Q: What is the target, and what does the starting design look like?

A: The target is the purine-binding chemotaxis protein CheW from Bacillus, and the binder is a helical minibinder of 74 residues. Every structure and binding effect described here is a computed prediction, and none has been measured.

Target sequence: MSEKHEQKLIVFQLKEKEYVIPVEQVTSIEKVLPITRVPLADNFIKGVINLRGVVIPAVDLKVRLGMKEEAYTERTRVIIVSTDEYEVGLIVDVANDVIDIDSEMIESPKTFATDSEAEFIEGVLQYNKRIMILLNVGKVLGA

Starting design: MNKSLLAIFEMQELFLELAEIYKKMGYSREEFKEYITADFLERYPEYQEVFYSKEDYKEFVEILNDLLYEEIMN

Modelled complex:
Amino acid sequence: MSEKHEQKLIVFQLKEKEYVIPVEQVTSIEKVLPITRVPLADNFIKGVINLRGVVIPAVDLKVRLGMKEEAYTERTRVIIVSTDEYEVGLIVDVANDVIDIDSEMIESPKTFATDSEAEFIEGVLQYNKRIMILLNVGKVLGA
Amino acid sequence: MNKSLLAIFEMQELFLELAEIYKKMGYSREEFKEYITADFLERYPEYQEVFYSKEDYKEFVEILNDLLYEEIMN
Repeated sequence: MSEKHEQKLIVFQLKEKEYVIPVEQVTSIEKVLPITRVPLADNFIKGVINLRGVVIPAVDLKVRLGMKEEAYTERTRVIIVSTDEYEVGLIVDVANDVIDIDSEMIESPKTFATDSEAEFIEGVLQYNKRIMILLNVGKVLGA
Repeated sequence: MNKSLLAIFEMQELFLELAEIYKKMGYSREEFKEYITADFLERYPEYQEVFYSKEDYKEFVEILNDLLYEEIMN
């Protein structure tokens, strides 16, 4: 009669905020690879990376969420996320933690809705007094 | 999925298919490199819409050629 609802989340940062996504959506976390710039109309797609012979689009997640672009550092990471058939790289400022939570800890994002981020937020949680934003990867990769 | 993201995956698949035809026809590496970009652009004009200009679209197909060349010709 265990009612445990465990969920593992990858923790990453954009600027001063902490974000999470389900570990099941993540294939790997890479150091920033050389990005071949591609002159696409969508400015949040910075280009492509060659990951072991496969061309993977690279999304600047800060730009996707409506933030200003910043220079990459040695802490910059590319989180490779997968949907049914496709892999996409999400460029983030830091990605260095995995947490276990009870899925019931995830709350509605009602109080954090800003115009630029609101459409991409699935929920919010507090973990060890840290506020973390759960992103909806499907919407991040959508129109 | 975002149309530009989807287009990148679709163009990669189509490029590899076209390149396989060139390989079977026995084109040299120089002939492949010279002809495939123009051929791709003529066959698939619909992907132009995700680029700022025709020149940018052409540049992307040349990037695919450069990145995928070793996978195809080896």

Q: How does the binder sit on the target?

A: Its first helix lies across a largely hydrophobic surface. Binder L5 meets target I45, P57 and L141, I8 meets V48 and P57, and F9 covers P57 and the strand from Y86 to V88. Binder N2 and S4 hydrogen-bond to target D42, and Q12 to the backbone of target V55.

Binder residues 50 to 52, where the third helix ends in a loop, rest against target L40 and A41. The fourth helix runs past target P39, V38 and T36, then reaches V55 with binder L67 and L68.

Q: Is the D56E mutant worse at binding than the starting design?

A: No, they are predicted to be comparable. Binder D56, in the fourth helix, leans against target P39, and glutamate does the same. It keeps the negative charge and adds a methylene, but the extra reach finds no new partner. The starting sequence remains the working design.

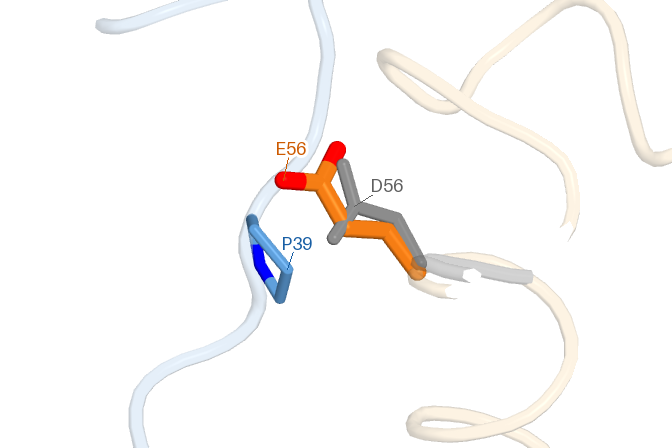
Binder substitution D56E beside target P39, with the old side chain in gray, the new one in orange and target residues in blue. Here and below, any dashes link polar atoms that lie close in one sampled model; a bond that most other predictions lack is treated as absent in the text.

Q: Does binding rise after Y52E and I63P together?

A: No, it is predicted to fall. The binder's loop residue Y52 lies against target L40 and A41, whereas glutamate holds no lasting contact. Proline at 63 still touches target T36, but it lacks the amide hydrogen that a helix needs for its backbone bonding. Binder S4 also stops nestling against target D42, and V50 loses its backbone hydrogen bond to target A41. The lost ring, a strained fourth helix or both could be responsible. Neither substitution is kept.

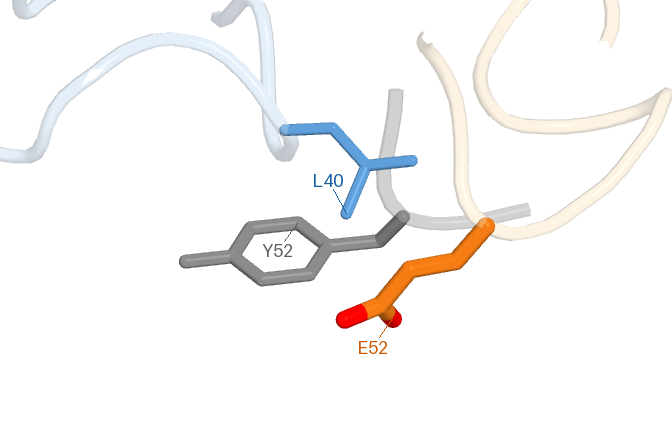
Y52E near target L40, with the old binder overlaid on the new pose.

Q: Is binding better after Y52F alone, or not?

A: Not better; it is predicted to be about unchanged. Phenylalanine keeps the contacts with target L40 and A41 and adds P39, while binder L64 settles against target V55. The tyrosine hydroxyl appears dispensable, which suggests that the ring is what suits this nonpolar stretch. The working design retains Y52.

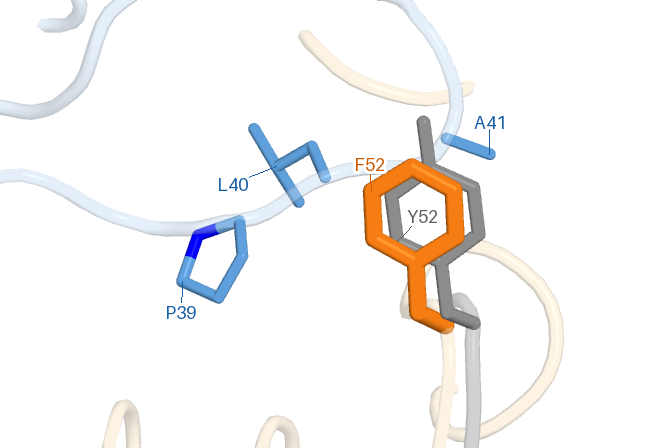
Y52F with target P39, L40 and A41.

Q: What about I8A in the first helix? Is it worth making?

A: Probably not, since binding is predicted to fall. Binder I8 fills the space against target V48 and P57, but alanine only grazes P57. Binder Y52 also comes off target L40, and new contacts from F51 to target P39 and from I63 to target V38 do not compensate. A methyl group probably leaves this hydrophobic spot underfilled, so I8 stays.

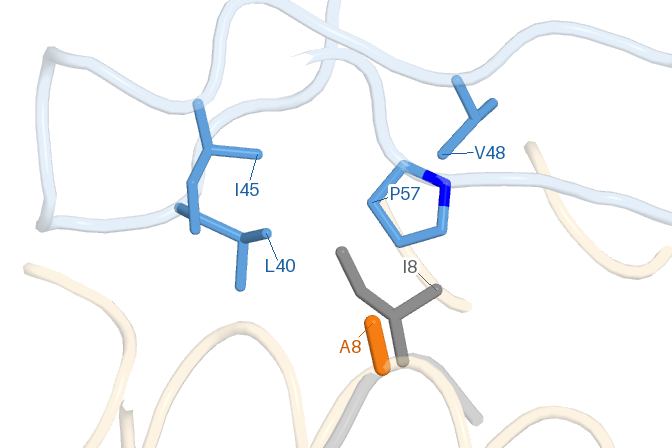
I8A among target L40, I45, V48 and P57.

Q: Compared with the working design, does E59D improve binding?

A: No, predicted binding is on a par. Binder E59, in the fourth helix, only brushes target P39, and the shorter aspartate has no consistent contact. Binder L64 comes against target V55 here too. With the charge preserved and so little contact to lose, the position seems peripheral. The substitution is not adopted.

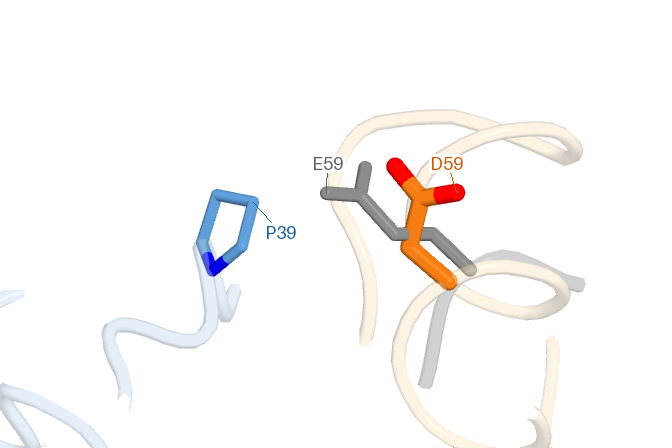
E59D near target P39.

Q: In what direction, if any, would I63Q move binding?

A: Upward, according to the prediction. Isoleucine and glutamine at this fourth-helix position both rest against target T36. The new contacts come a turn further along, where binder L67 now reaches T36 and forms a hydrogen bond with target N50 that involves the backbone. Glutamine is polar, unbranched at its beta carbon and comfortable in helices, so it may suit the threonine better and let the helix settle. I63Q joins the working design.

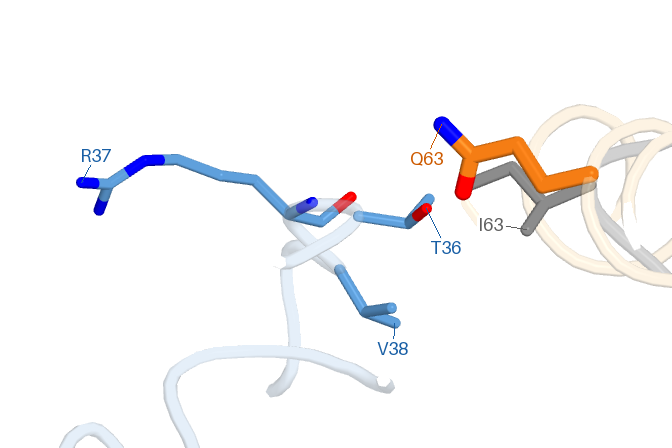
I63Q beside target T36, R37 and V38.

Q: Is the L64Y mutant any worse at binding than this working design?

A: Yes, it is predicted to be worse. Binder L64, next along the fourth helix, touches target V55, as does tyrosine. However, binder I8 loses its contact with target V48. One possibility is that the bulky, rigid ring disturbs how the neighboring helices sit on the target. L64 is retained.

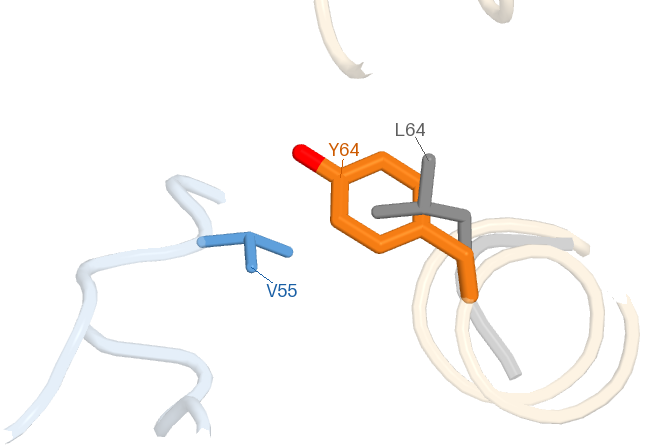
L64Y against target V55.

Q: Does binding rise after L68M?

A: No, the prediction is that it falls. Binder L68, late in the fourth helix, lies against target V55, and methionine keeps that contact. Ordering its more flexible side chain might carry a cost, but the contacts themselves do not explain the decline. The working design keeps L68.

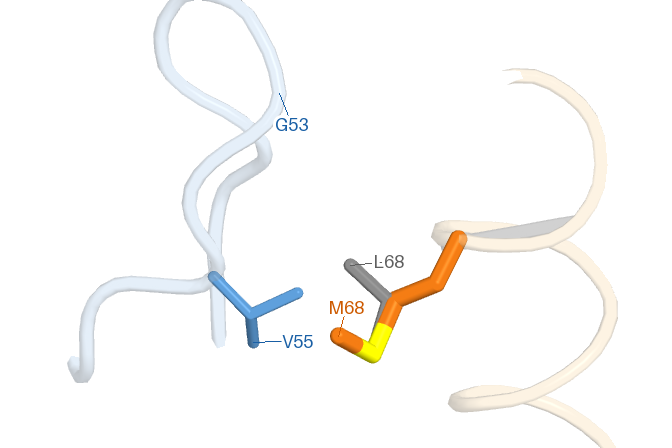
L68M near target G53 and V55.

Q: Is binding better after L5V, or not?

A: It is not; predicted binding is worse. From the first helix, binder L5 spans target I45, P57 and L141, while valine reaches only P57. Binder F9 also shifts, gaining target I56 and losing E87. Valine is still hydrophobic, but it is apparently too short to fill this pocket, and it favors helices less. L5 stays.

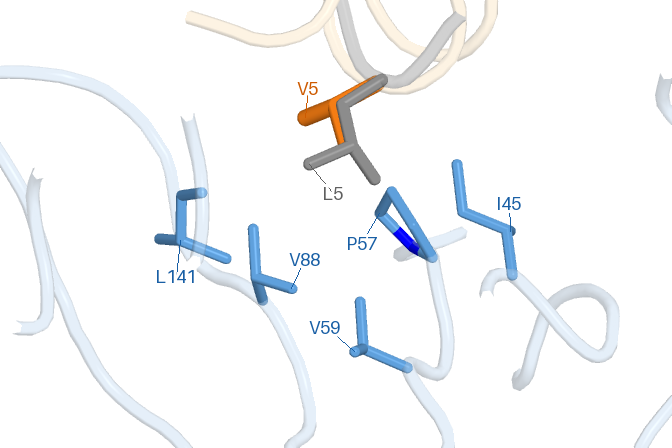
L5V among target I45, P57, V59, V88 and L141.

Q: Would V50F be worth making?

A: Not for binding, as little change is expected. Binder V50, at the end of the third helix, makes a backbone-to-backbone hydrogen bond with target A41. Phenylalanine preserves that bond, but its ring finds no new packing, and binder E71 slips away from target G53. Extra bulk alone seems to offer nothing, and the mutant is set aside.

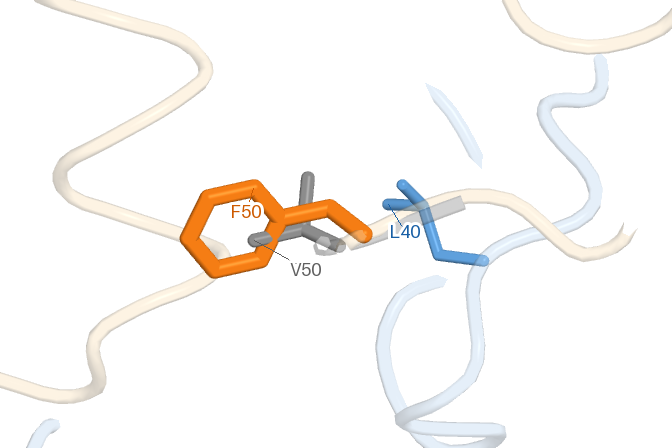
V50F near target L40.

Q: Does the mutant with both V50L and L64M improve on the working design?

A: Yes, predicted binding improves. Binder L50 tucks its side chain against target V38 and A41, and its backbone hydrogen bond moves from target A41 to L40. Methionine at 64 gives up leucine's contact with target V55 and has no steady partner.

The surroundings rearrange too. Binder S4 now touches target A41 and hydrogen-bonds to the backbone of D42, and binder F51 trades target L40 for V38. Binder D56 leaves target P39, and L67 leaves T36. The new fit at 50 is a plausible source of the gain, but the substitutions arrive together, so neither can be credited alone. Both are carried forward.

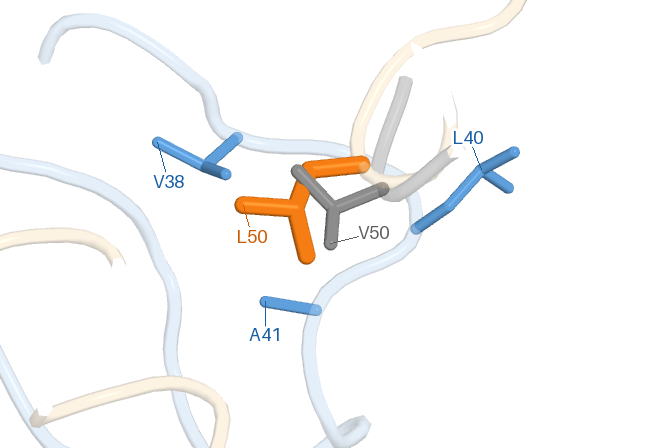
V50L with target V38, L40 and A41, showing the old binder overlaid on the new pose.

Q: Which way, if at all, would L67W move binding?

A: Upward, in the model. Binder L67, in the fourth helix, touches target N50 and V55. Tryptophan keeps both and extends to T36, V48 and I49. This part of the target evidently has room for a broad indole ring, which probably buries nonpolar surface that leucine leaves uncovered. W67 enters the working design.

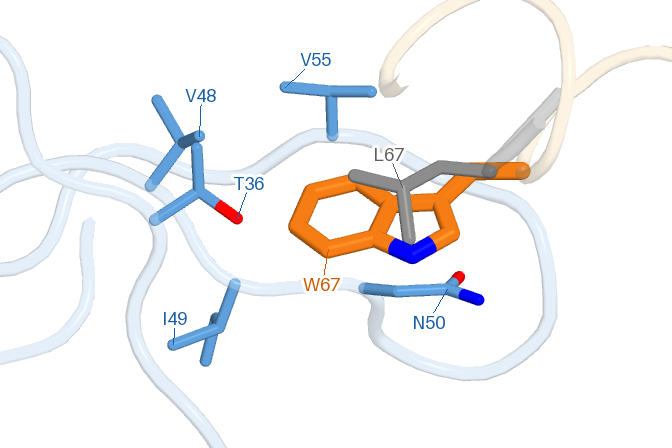
L67W against target T36, V48, I49, N50 and V55.

Q: Is the Q63F mutant worse at binding than the working design, or not?

A: Yes, it is predicted to bind less well. Phenylalanine at binder position 63 touches target T36, just as glutamine does, so the contacts give no clear reason. Since glutamine also fares better than isoleucine, the site may prefer a flexible, polar side chain to a hydrophobic one. Q63 remains.

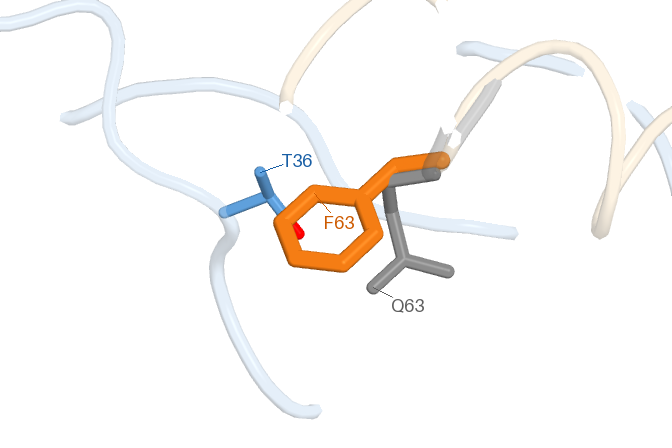
Q63F beside target T36.

Q: Does binding rise after L50I?

A: No, it is predicted to fall steeply. Binder L50 sits against target V38 and A41, whereas isoleucine rests on L40, and the backbone hydrogen bond reverts from target L40 to A41. Binder S4 loses its contact with target A41 and its bond to the D42 backbone, and F51 leaves target P39. New contacts from binder L5 to target V59 and from D56 to target P39 do not make up for this.

The two side chains are isomers, so shape is the likely cause. Valine, phenylalanine and isoleucine all bond to A41, and of the residues tried only leucine gives the alternative arrangement. L50 stays.

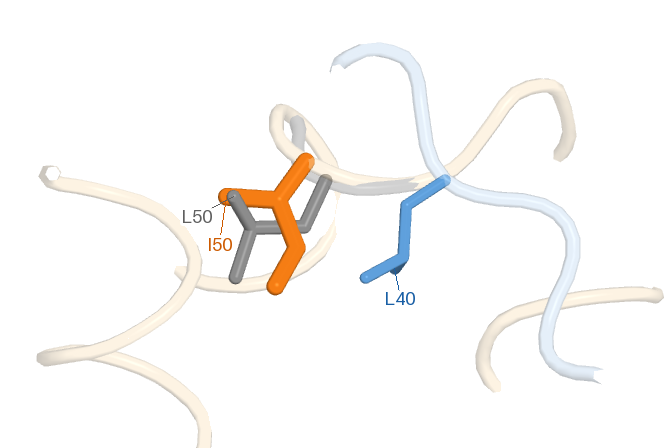
L50I near target L40, with the old binder overlaid on the new pose.

Q: Is binding better with L5W and Q12K together, or not?

A: No, it is predicted to be far worse. In the working design's first helix, L5 fits among target I45, P57 and L141, while Q12 lies against target V55 and hydrogen-bonds to its backbone. The mutant cannot be placed reliably on the target, so its contacts are unknown. Tryptophan may overfill the pocket, or lysine may fail to replace the glutamine's bond while bringing charge to a nonpolar surface. These effects cannot be separated, and both substitutions are dropped.

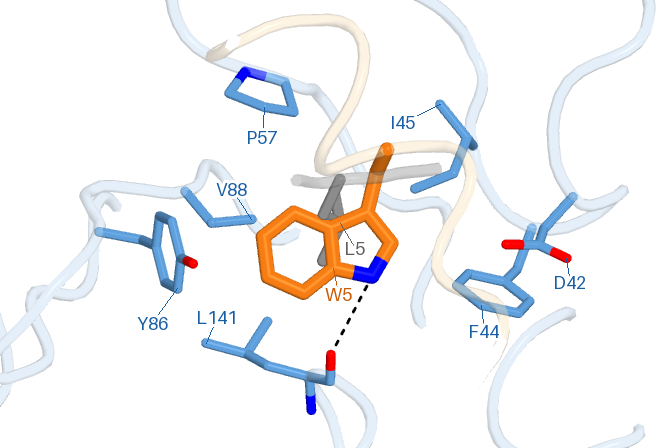
L5W with target D42, F44, I45, P57, Y86, V88 and L141.

Q: Is I8W worth making?

A: Probably not, as a large drop in binding is predicted. Tryptophan keeps binder I8's contacts with target V48 and P57 and adds V55. But binder Q12 loses its hydrogen bond to the V55 backbone, and S4 loses both its contact with target A41 and its bond to the D42 backbone. Binder L50 picks up a backbone bond to target A41, F51 meets target L40, and L5 meets target V59.

The ring may wedge the first helix out of position. With alanine also unfavorable, this site appears to need an intermediate size, and I8 is kept.

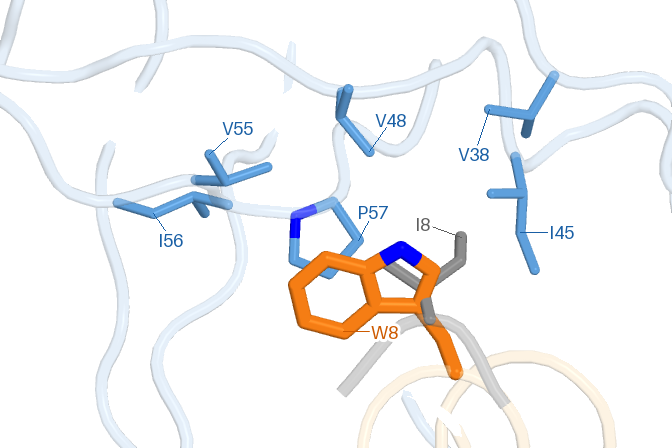
I8W among target V38, I45, V48, V55, I56 and P57.

Q: Which design comes out best overall?

A: The one carrying V50L, I63Q, L64M and L67W. It is predicted to bind far better than the starting design, and its interface is modelled with confidence.

Final design: MNKSLLAIFEMQELFLELAEIYKKMGYSREEFKEYITADFLERYPEYQELFYSKEDYKEFVEQMNDWLYEEIMN

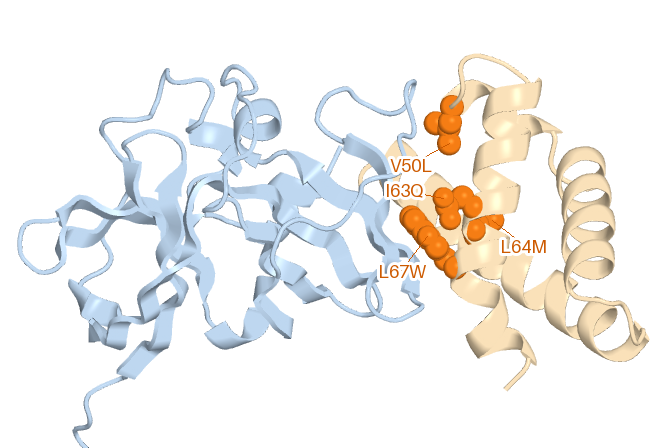
The whole final complex, with the target in pale blue, the binder in pale orange and the side chains that differ from the start as orange spheres.

Q: What does this target want from a binder?

A: The predictions favor medium-sized aliphatic side chains on the first helix, with L5 among target I45, P57 and L141, and I8 against V48 and P57. Binder F9 and the hydrogen bonds from N2, S4 and Q12 complete that face, though none is varied alone.

Along target V38 to A41, they favor leucine at binder 50 and accept either tyrosine or phenylalanine at 52. On the fourth helix they favor glutamine at 63 beside target T36, tryptophan at 67 across T36, V48 to N50 and V55, and leucine at 68 against V55. Conservative acidic swaps at 56 and 59 make little difference.

They argue against shrinking 5 or 8, and against tryptophan at 8, isoleucine at 50, phenylalanine at 63, tyrosine at 64 and methionine at 68. Y52E with I63P and L5W with Q12K are disfavored as pairs. Added bulk is favored where it covers more of the target without dislodging the neighboring contacts.